# Sequence variants of a 63-residue minibinder against a putative DNA-binding protein from Micrococcales

## Sequences and computational basis

The target was a putative DNA-binding protein from Micrococcales; the sequence used may be one domain of it.

Target sequence: MTAHEDPAVHANRRAQCELYGDTLEARLGAVRRAYGIPQRRLAQVLGVSAPMLSQLISARRVKMGNPLAYERMVELERRAGELARTDVETILGEVAAADITTTTQQRIRTGTAAPAVSGDEAAEMLSRGVDAEELRSAGDVLRASGAAPALLALIEAALGKGRNA

Starting minibinder: QSFSYSEVRFYAKIIIRFIHYWAENNPGSEISRETLRRFLRNYLDFDEDEVERILDFFDFLLR

Structure prediction before any mutation:
Amino acid sequence: MTAHEDPAVHANRRAQCELYGDTLEARLGAVRRAYGIPQRRLAQVLGVSAPMLSQLISARRVKMGNPLAYERMVELERRAGELARTDVETILGEVAAADITTTTQQRIRTGTAAPAVSGDEAAEMLSRGVDAEELRSAGDVLRASGAAPALLALIEAALGKGRNA
Amino acid sequence: QSFSYSEVRFYAKIIIRFIHYWAENNPGSEISRETLRRFLRNYLDFDEDEVERILDFFDFLLR
Repeated sequence: MTAHEDPAVHANRRAQCELYGDTLEARLGAVRRAYGIPQRRLAQVLGVSAPMLSQLISARRVKMGNPLAYERMVELERRAGELARTDVETILGEVAAADITTTTQQRIRTGTAAPAVSGDEAAEMLSRGVDAEELRSAGDVLRASGAAPALLALIEAALGKGRNA
Repeated sequence: QSFSYSEVRFYAKIIIRFIHYWAENNPGSEISRETLRRFLRNYLDFDEDEVERILDFFDFLLR
């Protein structure tokens, strides 16, 4: 007997890959295995309800909805390498407590003319948000197409900031 | 120019994913705010306020 997969679920898995680089089943599953925690505990750390996390993993829901949950998932992935030297509950507590909200929008609201954003600042921001392999792959795509030379230049500048590793 | 650390990390990933989506689905078209908007709205189901925020981030990166 072949298990039936809802075509909508299949489409949602593809959409998750576009948004997150892989299915959330794969990414969140790897986090659960690395930390050795049940799904309910992971939901608590991410700050989402257990039903919502279940829907994300089963691809009945495509997106996590806000940057905080996504950022916490990324941080758990990054910090999994610390598990040999730091206990699980310490890392989970720190990730759950992380405050990623900032008041820098205050500068925009004061009407201060935006300084010219240098390519260096934008490149640094991009290099902090995306690892080098993903930047290189995107750069190759843009270089082959020729469609967005300014964006390609930015990506290559961001790769330069990460190459010292 | 006023984006939080978590916004930067999240939106940068979205833009990189968009580039790959665009290449796989529409390599002859332009990469633009309009094509990014459609990706965000139609494929990823972001609401209008968040779409505009991500589009502002895209503009910020290119200025």

All structures and all binding outcomes described here were computed; none was measured.

## The site

The target surface was mostly helical. Its nonpolar part included Ala122, Met125, Leu126, Ala138, Val141, Leu142, Leu151 and Leu154. Charged residues were interspersed: Glu18, Lys63, Glu71, Arg128 and Glu134.

The starting binder was a three-helix protein, and its first helix supplied most of the contacts. Binder Ile16 and Ile19 lay on the nonpolar surface around target Ala138 and Val141, while binder Arg9 and Lys13 formed salt bridges with target Glu71 and Glu134. From the third helix, binder Phe60, Leu61 and Leu62 reached target Met125, Leu126, Leu151 and Leu154. The loop before that helix placed binder Phe46 against target Lys63.

Each variant below was compared with the baseline, the best design at that point. The starting binder was the first baseline.

## Y5D + S6E

Both changes fell at the start of the binder's first helix. Tyr5 rested on target Arg128, and Ser6 lightly touched target Pro67 and Glu71.

After Y5D + S6E, the binder was predicted to bind more loosely, and the baseline was kept. Asp5 made only slight contact with Arg128 and with Ala114 to Ala116, and Glu6 grazed Arg33. The complex shifted, and binder His20 lost its hydrogen bond to target Ser137. The new acidic side chains apparently found no firm partner, though the two changes cannot be separated.

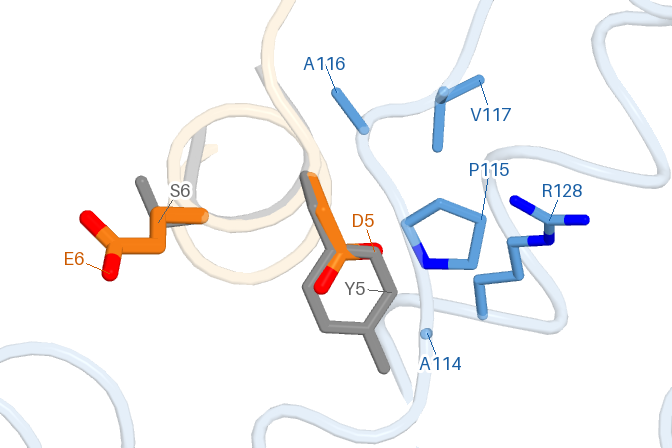
Y5D + S6E near target Ala114, Pro115, Ala116, Val117 and Arg128, with the old side chains in gray, the new ones in orange and the target's residues in blue. In every panel, a dashed line is a polar contact in that particular model; the description keeps to bonds found in a majority of the models.

## F60Y + L61Y

These neighbors sat on the third helix. Phe60 lay against target Met125, and Leu61 against target Leu126 and Leu154.

Were the binder to take on F60Y + L61Y, the predicted result would be a large loss of binding. The baseline stayed in place. The model reached no reliable placement for this complex, so no new contacts can be described. Two added hydroxyl groups, one on a much larger side chain than leucine, probably suited this nonpolar surface poorly.

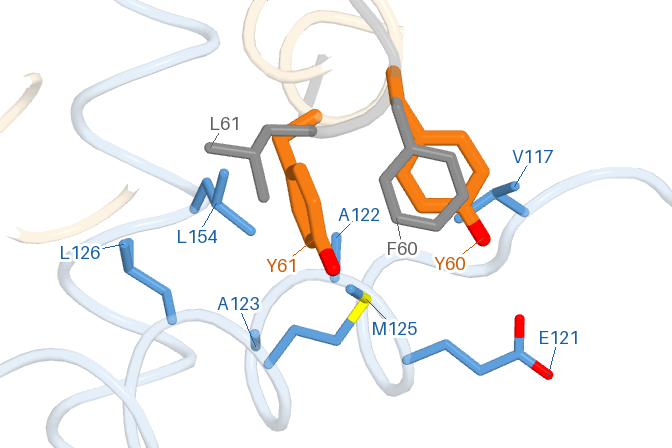
F60Y + L61Y beside target Val117, Glu121, Ala122, Ala123, Met125, Leu126 and Leu154.

## N25Y

Asn25, at the end of the first helix, had no steady contact with the target.

The likely effect of N25Y, as modelled, was that binding got neither stronger nor weaker, and the change was not carried forward. Tyr25 also made no steady contact, although the complex shifted somewhat. An aromatic ring probably adds little where it has no lasting partner.

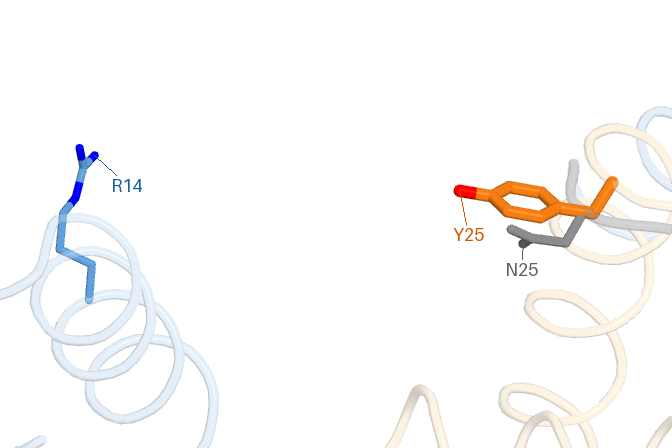
N25Y, with target Arg14 as the nearest residue drawn.

## I14S

Ile14, in the middle of the first helix, lay against target Leu19.

The binder with I14S was predicted to outbind the running best, and it became the new baseline. Ser14 made no steady contact with the target, and the complex shifted. The contacts do not explain the gain, since a nonpolar contact was lost and none was listed in its place. As the only change, however, I14S can be credited with the predicted improvement.

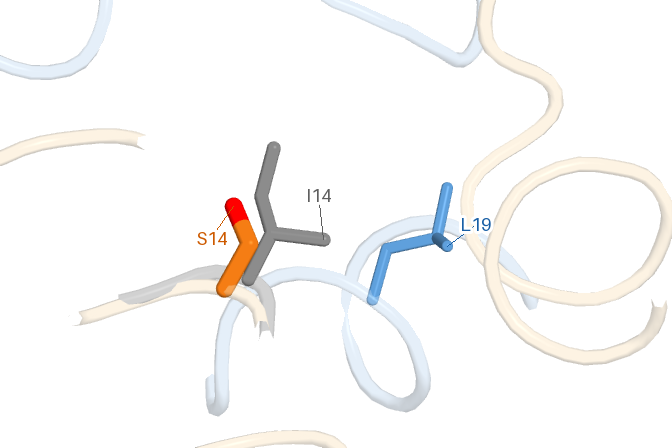
I14S beside target Leu19.

## Y5F + D45S

In the new baseline, Tyr5 packed against target Arg128 and its side chain was hydrogen-bonded to that residue's backbone. Asp45, in the loop before the third helix, had no steady target contact.

After Y5F + D45S, the binder was expected to bind more loosely, so the baseline was retained. Phe5 still lay on Arg128 but, lacking the hydroxyl, no longer made the hydrogen bond. That loss may account for the result, but D45S could also have contributed.

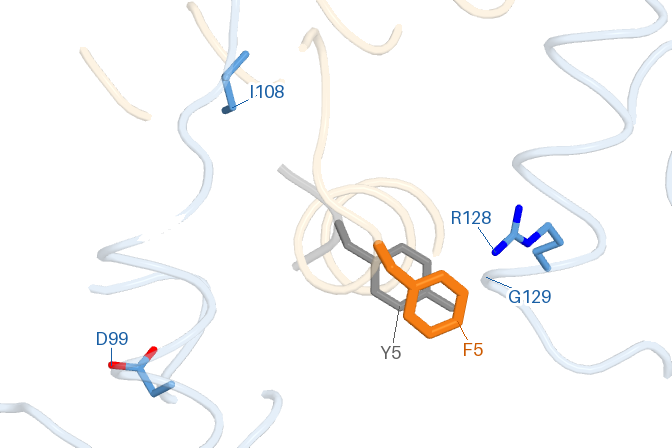
Y5F near target Asp99, Ile108, Arg128 and Gly129.

## R9S + R17Y + F18Y

All three positions were on the first helix. Arg9 lay over target Gly129, Arg17 lightly touched target Leu19, and Phe18 had no steady target contact.

Were the binder to take on R9S + R17Y + F18Y, the computed result would be no change in binding, and the baseline stood. Ser9 stayed on Gly129 and its side chain gained a hydrogen bond to the backbone there. Neither Tyr17 nor Tyr18 made steady contact, while the unchanged binder Ala23 gained contact with target Val141. Small gains and losses may have offset one another.

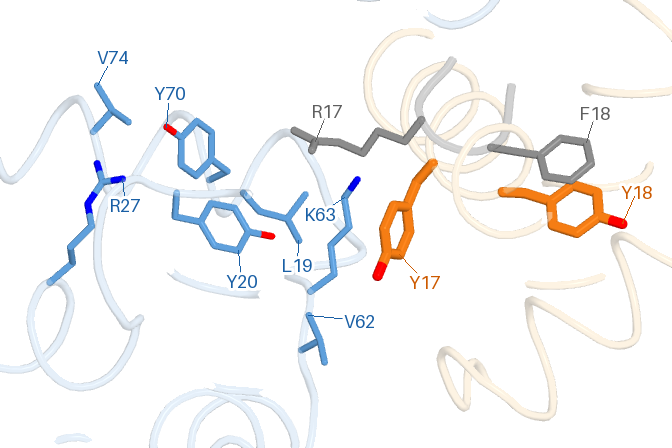
R17Y and F18Y near target Leu19, Tyr20, Arg27, Val62, Lys63, Tyr70 and Val74.

## K13Q + W22N

Both residues belonged to the first helix. Lys13 only grazed target Gly129, Val130 and Glu134, whereas Trp22 covered target Ser145 and Ala147.

The likely effect of K13Q + W22N was that predicted binding got neither stronger nor weaker, and the baseline was unchanged. Neither Gln13 nor Asn22 kept steady contact, and the complex shifted. The loss of the tryptophan contact would suggest a cost, so the contacts do not explain this result.

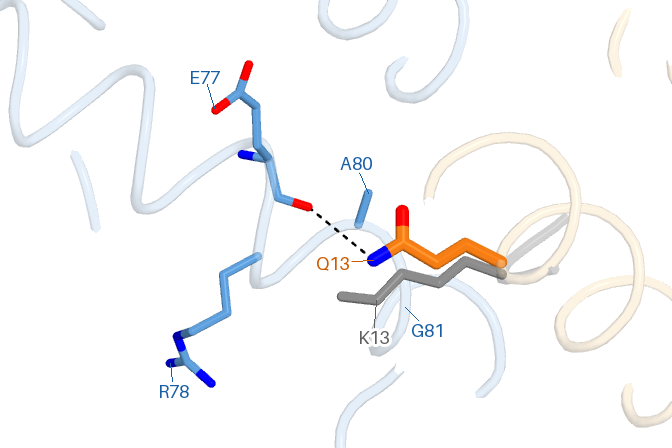
K13Q near target Glu77, Arg78, Ala80 and Gly81.

## D45Y + F60D

Asp45, in the loop, had no steady target contact. Phe60, on the third helix, lay against target Glu121, Ala122 and Met125.

The binder with D45Y + F60D was predicted to underperform the running best by a wide margin, and the baseline was kept. No reliable placement emerged. A negative charge at position 60 would probably be unfavorable beside Ala122 and Met125, but the contribution of D45Y is unknown.

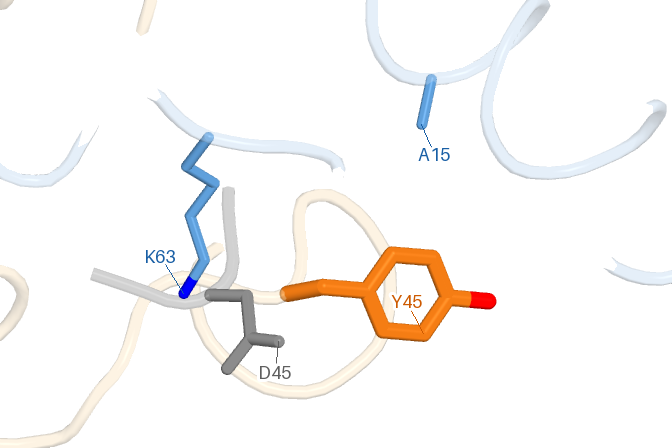
D45Y near target Ala15 and Lys63.

## I16E

Ile16, on the first helix, rested on target Ala138.

After I16E, the binder was predicted to bind far more loosely, and the baseline remained. The complex had no reliable modelled placement. This was a single change, so the predicted loss belongs to it. The likely reason is that glutamate brought a charge to a nonpolar contact.

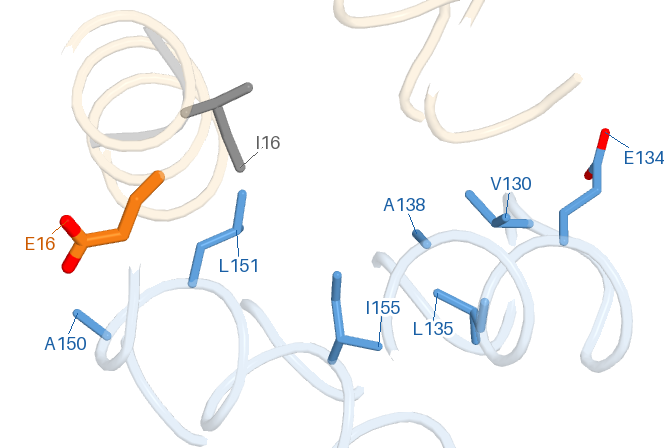
I16E near target Val130, Glu134, Leu135, Ala138, Ala150, Leu151 and Ile155.

## Q1E + E50D

Gln1, at the binder's start, lightly touched target Thr110 to Thr112. Glu50, early in the third helix, lay against target Pro67.

Were the binder to take on Q1E + E50D, the expected result would be a loss of binding; the baseline carried on. Glu1 only grazed Ala114, and Asp50 only grazed Gly65. Aspartate is shorter than glutamate, which may explain the weaker contact at position 50, but the two changes were not tested apart.

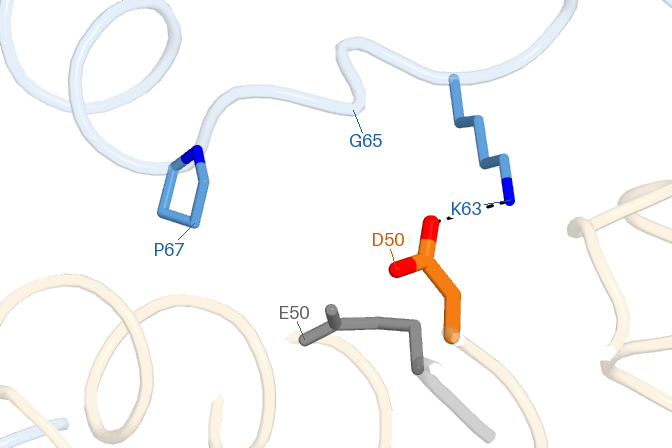
E50D near target Lys63, Gly65 and Pro67.

## F3Y + F10E + I16P

Phe3, in the loop before the first helix, lay against target Thr110. Phe10 had no steady target contact, and Ile16 rested on target Ala138.

The likely effect of F3Y + F10E + I16P was that predicted binding got much weaker, so the baseline stood. Tyr3 and Glu10 made no steady contact. Pro16 met Val130 and Glu134 instead of Ala138, and two unchanged binder residues, Phe60 and Leu62, lost contact with target Ala122 and Ala150. Proline within a helix probably disturbed the first helix, although the other two changes may also have mattered.

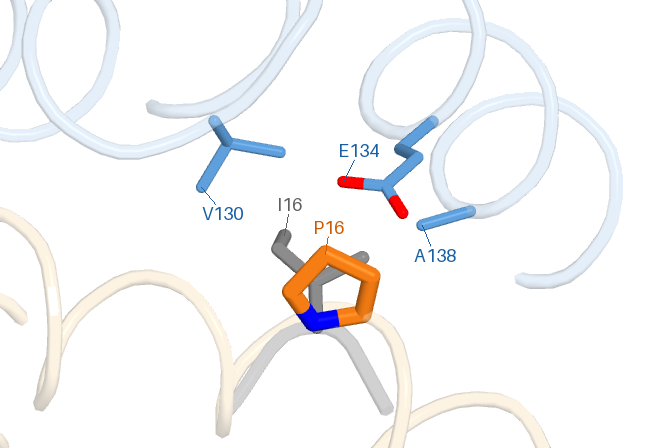
I16P near target Val130, Glu134 and Ala138.

## Y5I + A12I

Tyr5 packed against target Arg128 and hydrogen-bonded to its backbone. Ala12, further along the same helix, lightly touched target Leu126 and Val130.

The binder with Y5I + A12I was modelled as far inferior to the running best, which was retained. No reliable placement was found. Isoleucine cannot replace the tyrosine's side-chain hydrogen bond, a plausible part of the loss, but the larger side chain at position 12 was not tested separately.

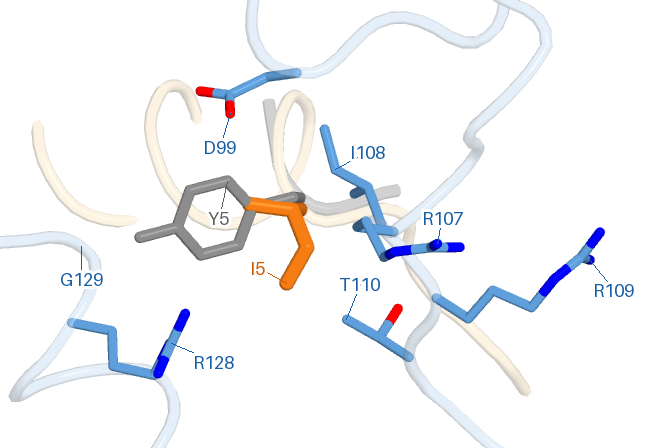
Y5I near target Asp99, Arg107, Ile108, Arg109, Thr110, Arg128 and Gly129.

## Y5D + R53Q + R63Q

Tyr5 had the same contacts with target Arg128. Arg53, on the third helix, and Arg63, at the binder's end, had no steady target contact.

After Y5D + R53Q + R63Q, the binder was predicted to bind tighter, and this variant became the new baseline. Asp5 formed a salt bridge with Arg128, Gln63 lightly touched Val117, and Gln53 remained without contact. The pairing of opposite charges is a likely contributor. Y5D had fared worse alongside S6E and before I14S, when Asp5 formed no such salt bridge, so its value seems to depend on context.

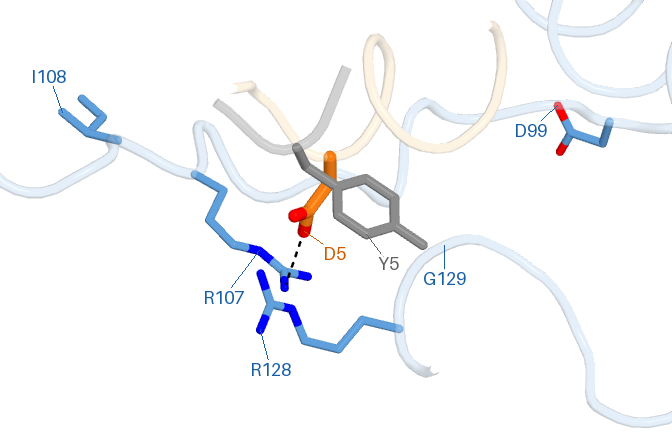
Y5D near target Asp99, Arg107, Ile108, Arg128 and Gly129.

## F3Y + L61V

In this baseline, Phe3 lay against target Met125. Leu61, on the third helix, contacted target Ala122, Leu126 and Leu154.

Were the binder to take on F3Y + L61V, the predicted result would be an improvement in binding, and the variant became the baseline. Tyr3 kept its contact with Met125. Val61 kept Ala122 and Leu154 but gave up Leu126, while the neighboring binder Leu62 gained contact with Leu154. The smaller, still nonpolar valine may have allowed a better fit, though F3Y shares any credit.

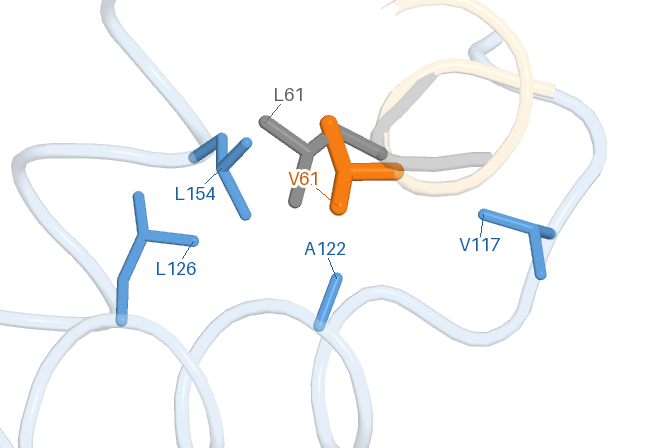
L61V near target Val117, Ala122, Leu126 and Leu154.

## N26P

Asn26, in the loop after the first helix, had no steady contact with the target.

The likely effect of N26P was that predicted binding got much weaker, and the baseline was kept. Pro26 also lacked target contact, yet the binder was placed differently on the target. Direct contacts therefore do not explain the loss; proline's restricted backbone may have altered the loop.

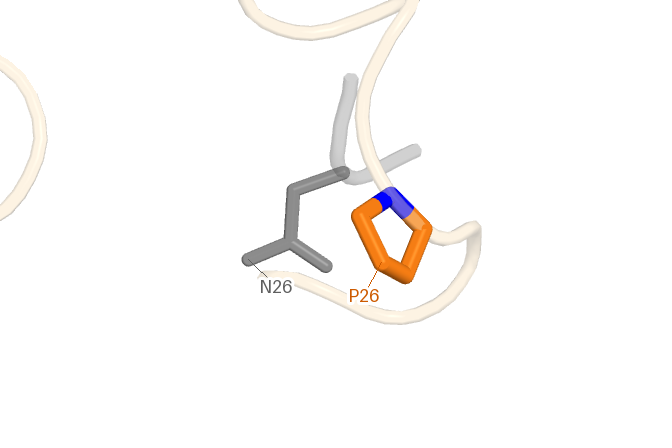
N26P, with no target residue close enough to be drawn.

## R9S + V51A

Arg9, on the first helix, lay over target Gly129. Val51, on the third helix, had no steady target contact.

The binder with R9S + V51A was predicted to outbind the running best, and it became the baseline. Ser9 remained on Gly129, with its side chain hydrogen-bonded to the backbone. Elsewhere, binder Phe10 gained contact with target Tyr70, and binder Glu50 formed a salt bridge with target Lys63. The small polar serine seems to suit Gly129, but the same hydrogen bond had brought no predicted gain in R9S + R17Y + F18Y, and V51A may have contributed.

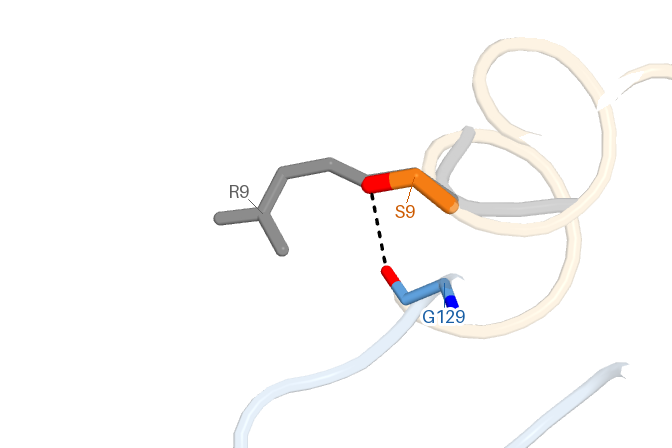
R9S beside target Gly129.

## D45G + F46A

These residues were adjacent in the loop before the third helix. Asp45 lightly touched target Arg61 and Lys63, and Phe46 lay against Lys63.

After D45G + F46A, the binder was expected to bind far more loosely, so the baseline stayed. Neither new residue made steady contact. The Phe10 contact with Tyr70 and the Glu50 salt bridge with Lys63 also disappeared. Removing the large phenylalanine side chain probably weakened the hold around Lys63, but the effect of D45G cannot be separated.

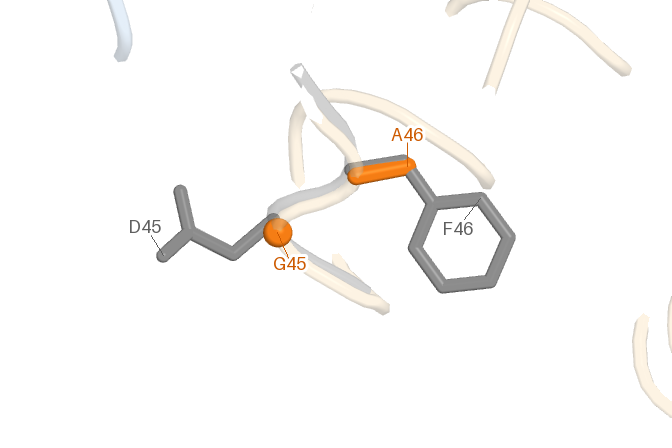
D45G + F46A, with no target residue close enough to be drawn.

## R17K + E50H + F60E

Arg17, on the first helix, lay against target Glu18 and Leu19, its side chain hydrogen-bonded to the backbone of Leu19. Glu50 contacted Gly65 and formed a salt bridge with Lys63. Phe60 covered Val117 and Met125.

Were the binder to take on R17K + E50H + F60E, the modelled result would be a large loss of binding, and the baseline was retained. Lys17 and His50 had no steady contact, and Glu60 only grazed Val117. The binder's Lys13 salt bridge with target Glu134 and its Phe10 contact with Tyr70 were lost, despite new contacts from binder Val8 and Ala12. Losing the negative charge opposite Lys63 is one likely cause among several.

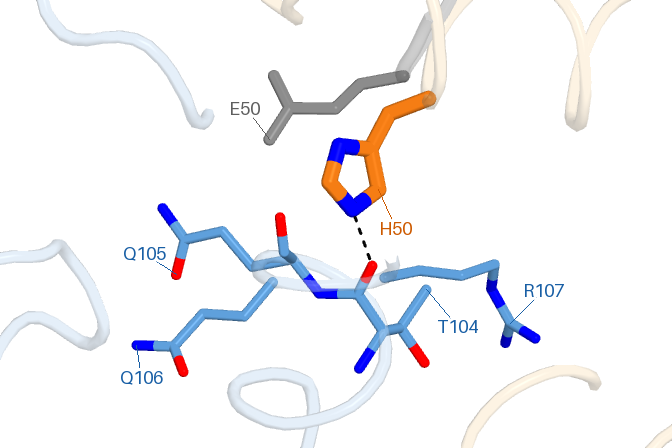
E50H near target Thr104, Gln105, Gln106 and Arg107.

## F10E + R17Y

Both positions were on the first helix. Phe10 lay against target Tyr20 and Tyr70, while Arg17 kept its contacts with Glu18 and Leu19.

The likely effect of F10E + R17Y was that predicted binding got much weaker, and the baseline was not replaced. Glu10 and Tyr17 made no steady contact, and the binder adopted a different placement. Glutamate could not preserve the aromatic contact with the two tyrosines, a probable factor, although R17Y may also have contributed.

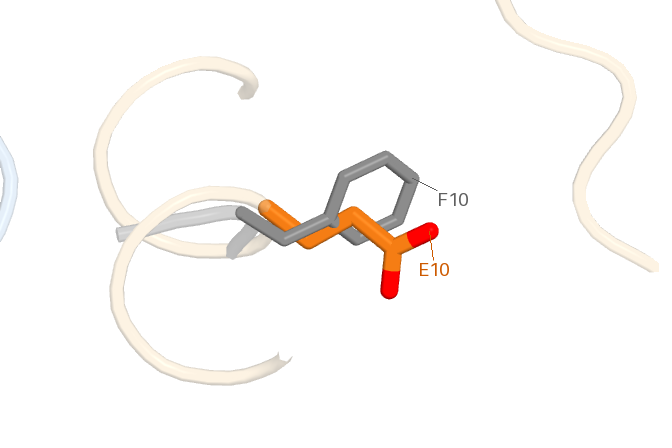
F10E, with no target residue close enough to be drawn.

## The best design

The best design was the R9S + V51A variant, which also carried I14S, Y5D + R53Q + R63Q and F3Y + L61V. It was predicted to bind far better than the starting binder, with a confidently modelled interface.

Best minibinder: QSYSDSEVSFYAKSIIRFIHYWAENNPGSEISRETLRRFLRNYLDFDEDEAEQILDFFDFVLQ

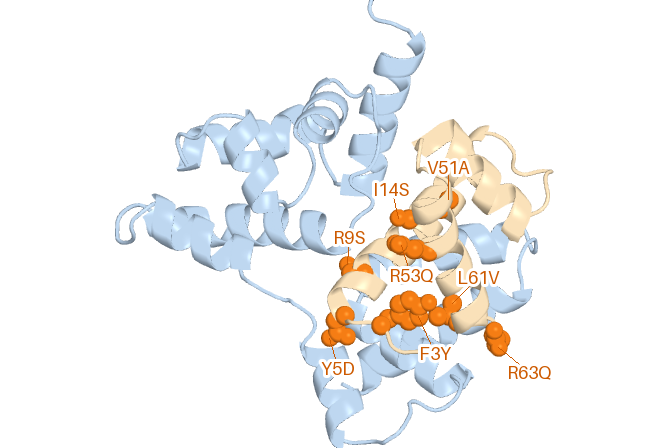
The whole final complex, with the target in pale blue, the binder in pale orange and the side chains that differ from the start as orange spheres.

## What this target wants from a binder

The predictions favor a first helix that presents nonpolar side chains to the target's helical surface. Position 16 is the clearest case: isoleucine met Ala138, and glutamate alone brought a large predicted loss. Proline there also belonged to a far weaker variant. Ile19 extended this surface over Val141, Leu142 and Leu151. Phenylalanine at position 10 suited Tyr20 and Tyr70 in the best design, and both variants with glutamate there fared far worse, though always with other changes.

Polar groups appear to help where they have a defined partner. Asp5 paired with Arg128, Lys13 with Glu134, and Glu50 with Lys63, while Ser9 hydrogen-bonded to the backbone of Gly129. These are not fixed rules: Y5D failed in one setting, and K13Q + W22N left predicted binding unchanged in an earlier baseline. Arg17 held Glu18 and Leu19 in the best design, but its replacements gave mixed results and were never tested alone.

On the third helix, the predictions favor phenylalanine at position 60, a modest nonpolar residue such as valine at 61, and leucine at 62. Tyrosine, aspartate and glutamate at position 60 all appeared in much weaker variants, each with other changes. In the preceding loop, Phe46 is best kept against Lys63.

Contact alone is an incomplete guide. I14S improved predicted binding while removing a contact, and N26P caused a large predicted loss at a position that had none. The predictions therefore favor avoiding proline at position 26, avoiding charge on the nonpolar surface, and judging each change in the context of the whole binder.